Target, a DUF779 domain-containing protein from Streptomycetaceae (possibly a single domain of it): MTELERPLLADVYPALVSFLGTALVAEGEPGLARSVERLRFHGWCGCGPYCGYLRTAPEGRAENAWIHLDDGEEPRVWLQLDRDQASFAGMEICEFRLGPAPALDPDRPPHVK

Starting minibinder: GNNMRLEFLPKDVSEEMQERIYKLAESMVELLRKHPHLLSGEEKFIIRYLFSGGKFTVYLIIYKEDGIYYFKVYRVEQ

Backbone model:
Amino acid sequence: MTELERPLLADVYPALVSFLGTALVAEGEPGLARSVERLRFHGWCGCGPYCGYLRTAPEGRAENAWIHLDDGEEPRVWLQLDRDQASFAGMEICEFRLGPAPALDPDRPPHVK
Amino acid sequence: GNNMRLEFLPKDVSEEMQERIYKLAESMVELLRKHPHLLSGEEKFIIRYLFSGGKFTVYLIIYKEDGIYYFKVYRVEQ
């Protein structure tokens, strides 16, 4: 399956992409913010009932380097960097509300709202 | 929490930063519980903490033994 066959994350979850872009620019990471605009939706990890990990790259691209985004009160998202540390392999959705489930994501975990 | 221990922390880290690192480690334990495959023994992690009022990077080694997560923080950057 080619990368071009997967929808852009911005087309599936525009509010999430907007939040990530704004937060990353505000924290001095405009390059990473621009990379968010190019992310594609690769589905959910699905490793357990409480997992909220959204994949944004092919398997094998993840690195043990993470960005923890909060709003000063609650964790919103854990972003996992890819091997190049110039883009994201995926993210754990914590206290971020994604809104209504789009047709492009029929497999959203039930606890992710 | 009680299932987590901060085993090592550089001596030049302020008390305020130590509290931030403890909160970060607690949040990381929750992530690791959901994703046990992230720890296949002892693993190095780089965590960039981005929030209102501050930005810092923590370099740490995490391992799990007898149900307890051990965090060795060997470098902190602001």

The site centers on a target strand running from Ala65 to Asp70. The binder's second strand pairs with it through backbone hydrogen bonds, while its first helix lies over target Trp66, His68, Trp78 and Glu92. Target Glu27 and Glu29 flank one side, and Cys51 and Tyr53 meet a binder loop on another. All structures and binding effects here are computed from models, not measured.

## Step 1: positions 31, 46, 50 and 51

The substitutions are p.Leu31Ala + p.Ile46Pro + p.Leu50Arg + p.Phe51Tyr. Leu31 rests on target Trp66, Trp78 and Glu92, Ile46 and Leu50 pair with the target strand, and Phe51 grazes target Glu27 and Asp70. Compared with the parent sequence, predicted binding is far looser. No reliable docked arrangement emerges. Proline lacks the amide hydrogen needed for strand pairing, a plausible cause, though the four changes cannot be separated.

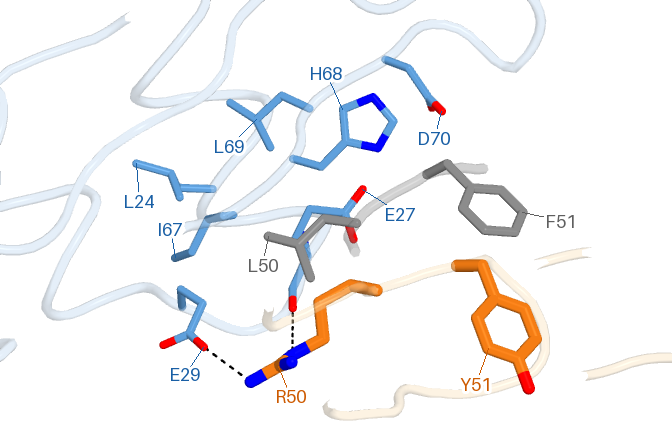
p.Leu50Arg + p.Phe51Tyr near target Glu27, Ile67 and Asp70, with old side chains gray, new ones orange and target residues blue. Only one of the repeated predictions is pictured each time, with dashes for its possible hydrogen bonds; a bond that most other predictions lack is treated as absent in the text.

## Step 2: position 38

p.Leu38Phe alters a loop residue that leans on target Trp66. The computed change in binding is an increase. Phe38 touches both Trp66 and Tyr53 of the target, and binder His37 now reaches target Cys47. The broader ring probably covers this aromatic patch better. The substitution enters the parent sequence.

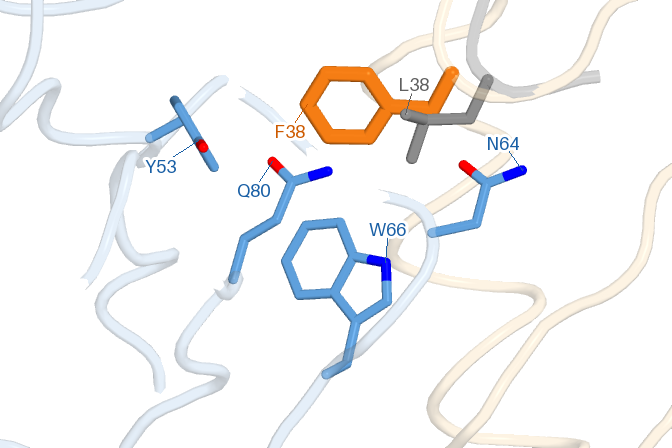
p.Leu38Phe beside target Tyr53 and Trp66.

## Step 3: positions 27, 28, 37 and 52

Next is p.Ser27Trp + p.Met28Ile + p.His37Trp + p.Ser52Asn. Ser27 hydrogen-bonds to target Trp78, Met28 contacts target Trp66 and Trp78, His37 meets target Cys47, and Ser52 skims target Asp70 to Gly72. With these introduced, binding is expected to weaken sharply, so the parent stays. Trp27 lies against target His68, Asp70 and Pro75, Ile28 keeps only target Trp78, and binder Leu50 loses a backbone bond to target Asp70. Added bulk may displace the helix, but no single cause is isolated.

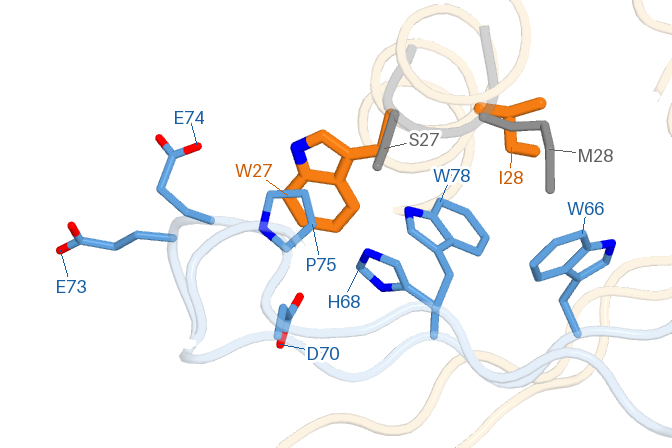
p.Ser27Trp + p.Met28Ile near target Trp66, His68, Pro75 and Trp78.

## Step 4: position 44

p.Lys44Ser changes a strand residue whose backbone bonds to target Asn64. The prediction is probably no real difference in affinity, and Lys44 stays. Serine makes the same bond, which needs no particular side chain.

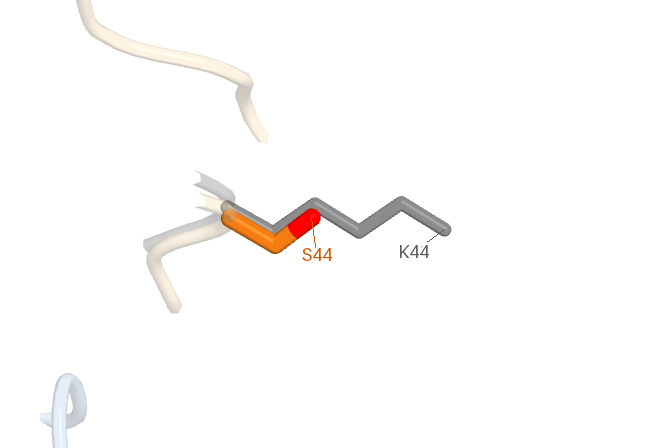
p.Lys44Ser, with no target residue near enough to draw.

## Step 5: positions 31 and 49

In p.Leu31Phe + p.Tyr49Phe, the original leucine sits on target Trp66, Trp78 and Glu92, and the tyrosine lies on target His68 and hydrogen-bonds to target Asp70. With both applied, modelled binding is greatly reduced, and neither is kept. Phe31 loses target Trp78, while Phe49, lacking the hydroxyl, loses target Asp70. Either poorer helix packing or the missing polar bond could be responsible.

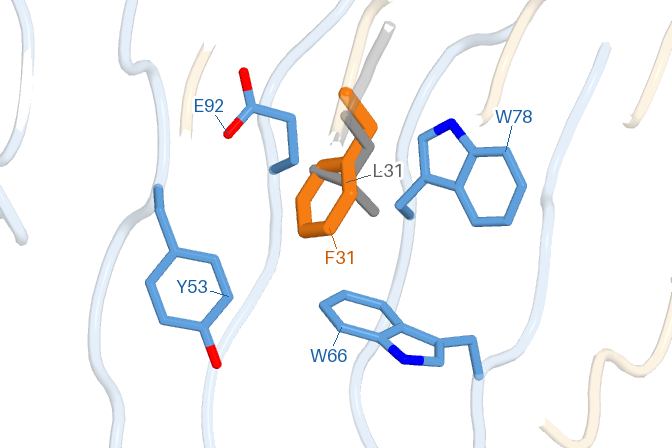
p.Leu31Phe among target Tyr53, Trp66, Trp78 and Glu92.

## Step 6: positions 44 and 48

p.Lys44Tyr + p.Arg48Asn replaces two strand residues. Lys44 bonds through its backbone to target Asn64, and Arg48 pairs with target Trp66 and His68, touches Ile67 and forms a salt bridge with Glu29. The variant gives equivalent predicted binding, leaving the parent unchanged. The salt bridge disappears while the backbone bonds and Ile67 contact survive, suggesting that pairing matters more here than charge.

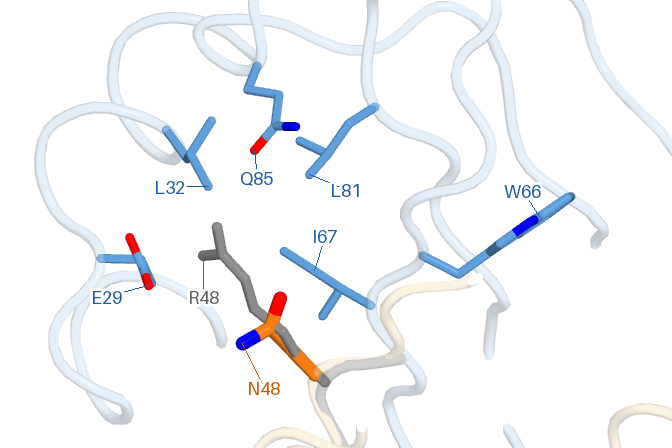
p.Arg48Asn near target Glu29, Trp66 and Ile67.

## Step 7: position 31

p.Leu31Phe now appears alone, at the residue cradled by target Trp66, Trp78 and Glu92. Computed binding decreases, and leucine stays. Phe31 touches the same partners, but binder Ser27 and Met28 lose packing on the target tryptophans, and the backbone bond from binder Leu50 to target Asp70 goes. The ring seems too large for this spot. The steeper drop in step 5 suggests that p.Tyr49Phe carries an additional cost.

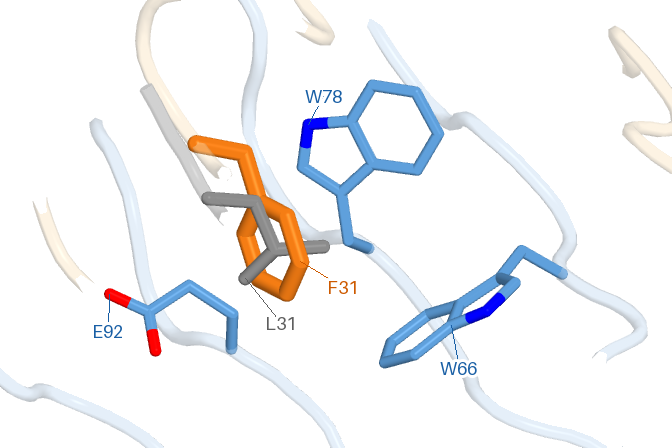
p.Leu31Phe against target Trp66, Trp78 and Glu92.

## Step 8: positions 35, 45, 47 and 49

This step combines p.His35Phe + p.Phe45Leu + p.Ile47Lys + p.Tyr49Phe. His35 nestles against target Cys45, Cys47, Cys51 and Tyr53 and hydrogen-bonds to Glu92. Phe45 covers target Asn64 and Trp66, Ile47 touches target Trp78, and Tyr49 bonds to target Asp70. Binding is predicted to become much weaker, and the set is dropped. The model cannot place the binder with confidence. Removing hydrogen-bonding groups and putting a charge beside target Trp78 are plausible, unseparated causes.

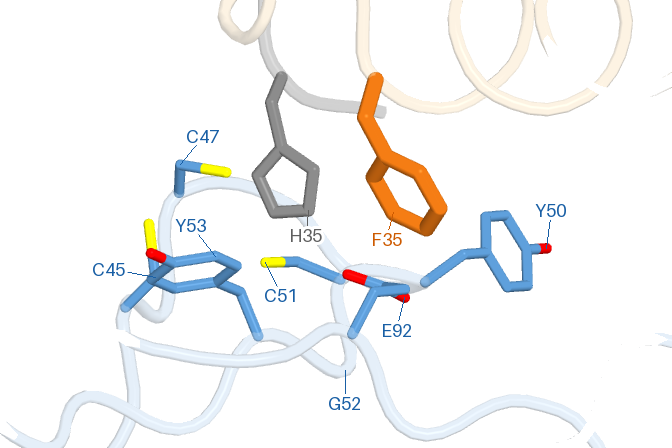
p.His35Phe near target Cys47, Cys51, Tyr53 and Glu92.

## Step 9: positions 27 and 46

The pair is p.Ser27Asp + p.Ile46Thr. Ser27 hydrogen-bonds to target Trp78, and Ile46 pairs with target Asn64 and Trp66 while touching Ala65. The computed verdict is a probable gain in affinity, and both join the parent sequence. Asp27 rests on target His68, Thr46 keeps the old contacts, and binder Phe51 now packs against target Phe19, Ala23 and Asp70. Some helix packing on the target tryptophans is lost, so the contacts do not clearly explain the gain or assign it to either substitution.

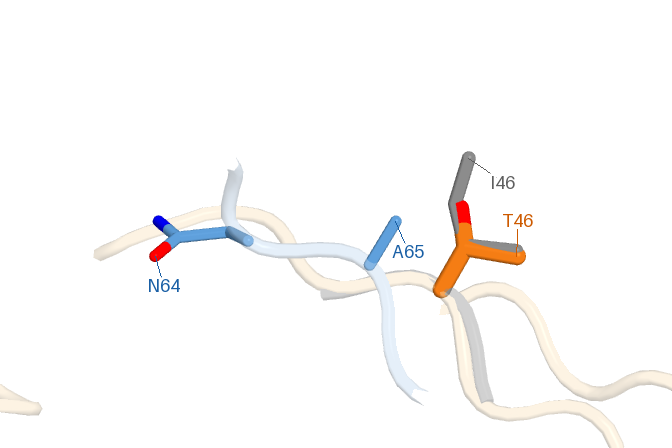
p.Ile46Thr beside target Asn64 and Ala65.

## Step 10: positions 43, 49, 51 and 55

Here the change is p.Glu43Gln + p.Tyr49Lys + p.Phe51Ser + p.Lys55Asn. Glu43 hydrogen-bonds to target Asn64, Tyr49 lies on target His68 and Asp70, Phe51 spans target Phe19, Ala23, Glu27, Asp70 and Asp71, and Lys55 bonds to the backbone of target Glu27. With these applied, predicted binding is enhanced, and all four carry forward.

Lys49 forms a salt bridge with target Asp70 and a hydrogen bond with His68. Ser51 also bonds to target Asp70, Asn55 engages both backbone and side chain of target Glu27, and Gln43 only brushes target Asn64. This acidic edge seems to suit hydrogen-bond donors and positive charge, although the credit belongs to the set.

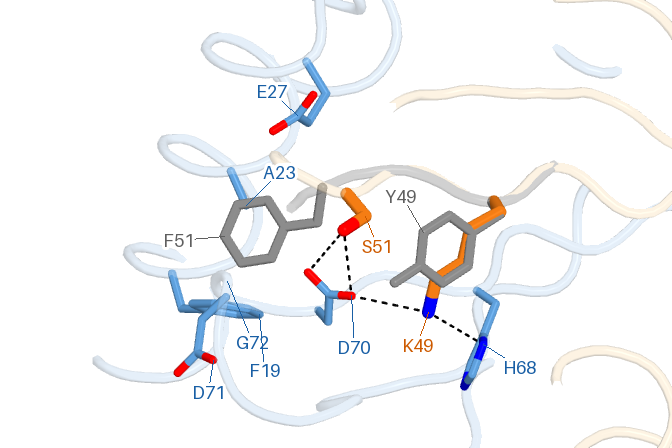
p.Tyr49Lys + p.Phe51Ser near target Glu27, His68 and Asp70.

## Step 11: position 44

p.Lys44Ala trims the residue whose backbone meets target Asn64. Modelled binding is equivalent, so the parent stands. The bond persists, as with serine and tyrosine, again suggesting that this side chain contributes little.

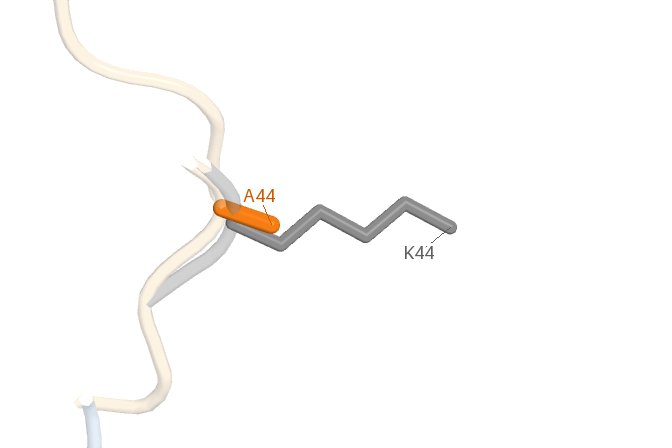
p.Lys44Ala, with no target residue close enough to show.

## Step 12: position 24

p.Leu24Val shortens a binder helix residue lying on target His68 and Trp78. Essentially no change in binding is computed, and leucine is retained. Valine hardly reaches either partner, so this packing appears peripheral.

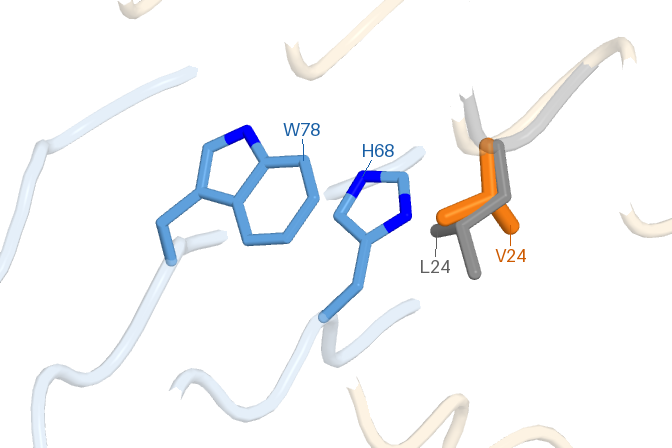
p.Leu24Val beside target His68 and Trp78.

## Step 13: position 43

p.Gln43Glu restores the starting residue where glutamine grazes target Asn64. Binding is expected to stay about the same, and Gln43 remains. The hydrogen bond to target Asn64 returns without evident benefit, implying that the gain in step 10 comes from the other three substitutions.

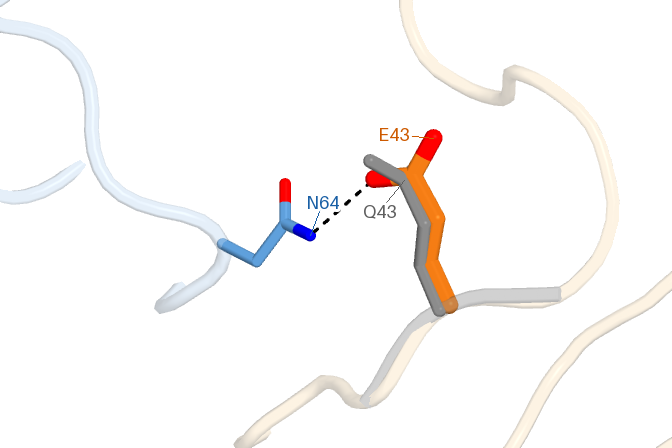
p.Gln43Glu beside target Asn64.

## Step 14: position 46

p.Thr46Gln lengthens a residue that pairs with target Asn64 and Trp66 and touches Ala65. Predicted affinity probably does not differ, and threonine stays. Gln46 keeps these contacts and adds a hydrogen bond to target Gln85, perhaps worth little because water competes for such bonds.

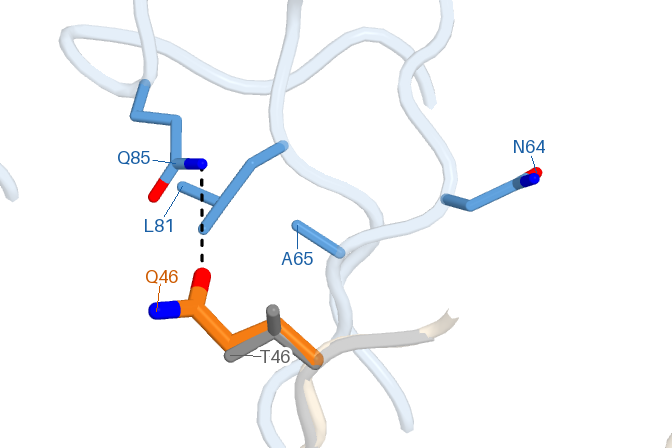
p.Thr46Gln near target Asn64, Ala65 and Gln85.

## Step 15: positions 27 and 28

p.Asp27Ala + p.Met28Phe alters the helix where Asp27 touches target His68 and Trp78 and Met28 covers target Trp66 and Trp78. Modelled binding is maintained, and the pair is not adopted. Ala27 makes only faint contact, while Phe28 meets both tryptophans. Aspartate may be dispensable, or the larger ring may offset its loss.

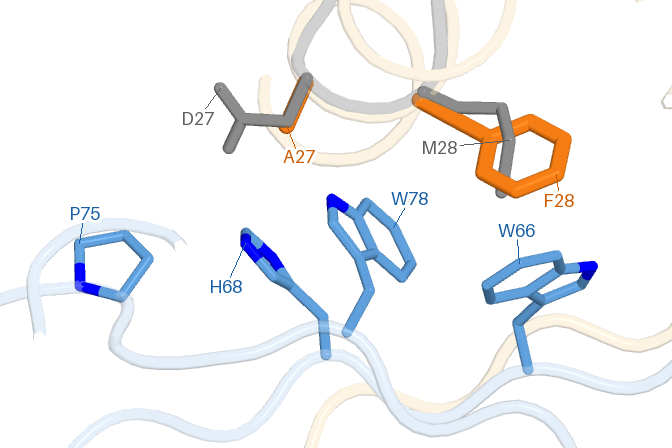
p.Asp27Ala + p.Met28Phe near target Trp66, His68 and Trp78.

## Step 16: position 43

p.Gln43Arg puts a positive charge where glutamine skims target Asn64. Predicted binding matches that of the parent sequence, which is retained. Arginine is just as detached, and the tolerance of either charge suggests a position outside the core interface.

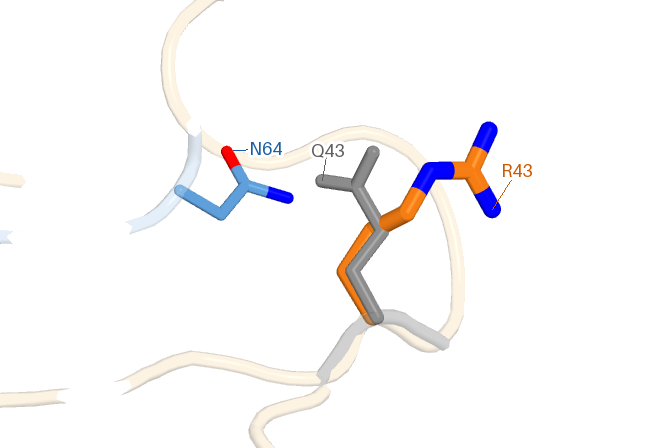
p.Gln43Arg beside target Asn64.

## The final design and the target's preferences

The best design carries p.Ser27Asp + p.Leu38Phe + p.Glu43Gln + p.Ile46Thr + p.Tyr49Lys + p.Phe51Ser + p.Lys55Asn. It is predicted to bind far better than the start, with a confidently modelled interface.

Final sequence: GNNMRLEFLPKDVSEEMQERIYKLAEDMVELLRKHPHFLSGEQKFTIRKLSSGGNFTVYLIIYKEDGIYYFKVYRVEQ

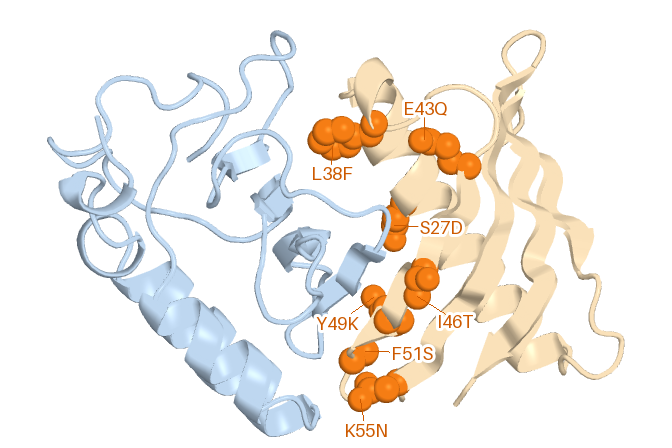
The whole final complex, with the target pale blue, the binder pale orange and side chains that differ from the start as orange spheres.

The predictions favor a binder whose backbone at positions 44, 46, 48 and 50 pairs with the target from Asn64 to Asp70. Side chains at 43, 44, 46 and 48 can vary, but proline in the paired strand is best avoided.

Over target Trp66, Trp78 and Tyr53, the models favor fitted hydrophobic packing: leucine at binder position 31, methionine or perhaps phenylalanine at 28, and phenylalanine at 38. Binder His35, Phe45 and Ile47 are sensible to keep, though they were only changed together. Toward target Asp70 and Glu27, the favored combination is polar, with binder Lys49, Ser51 and Asn55.

The clearest substitution to avoid is phenylalanine at binder position 31. Phenylalanine at 49, tryptophan at 27, lysine at 47 and arginine at 50 are also suspect, but appear only in combinations predicted to bind much worse.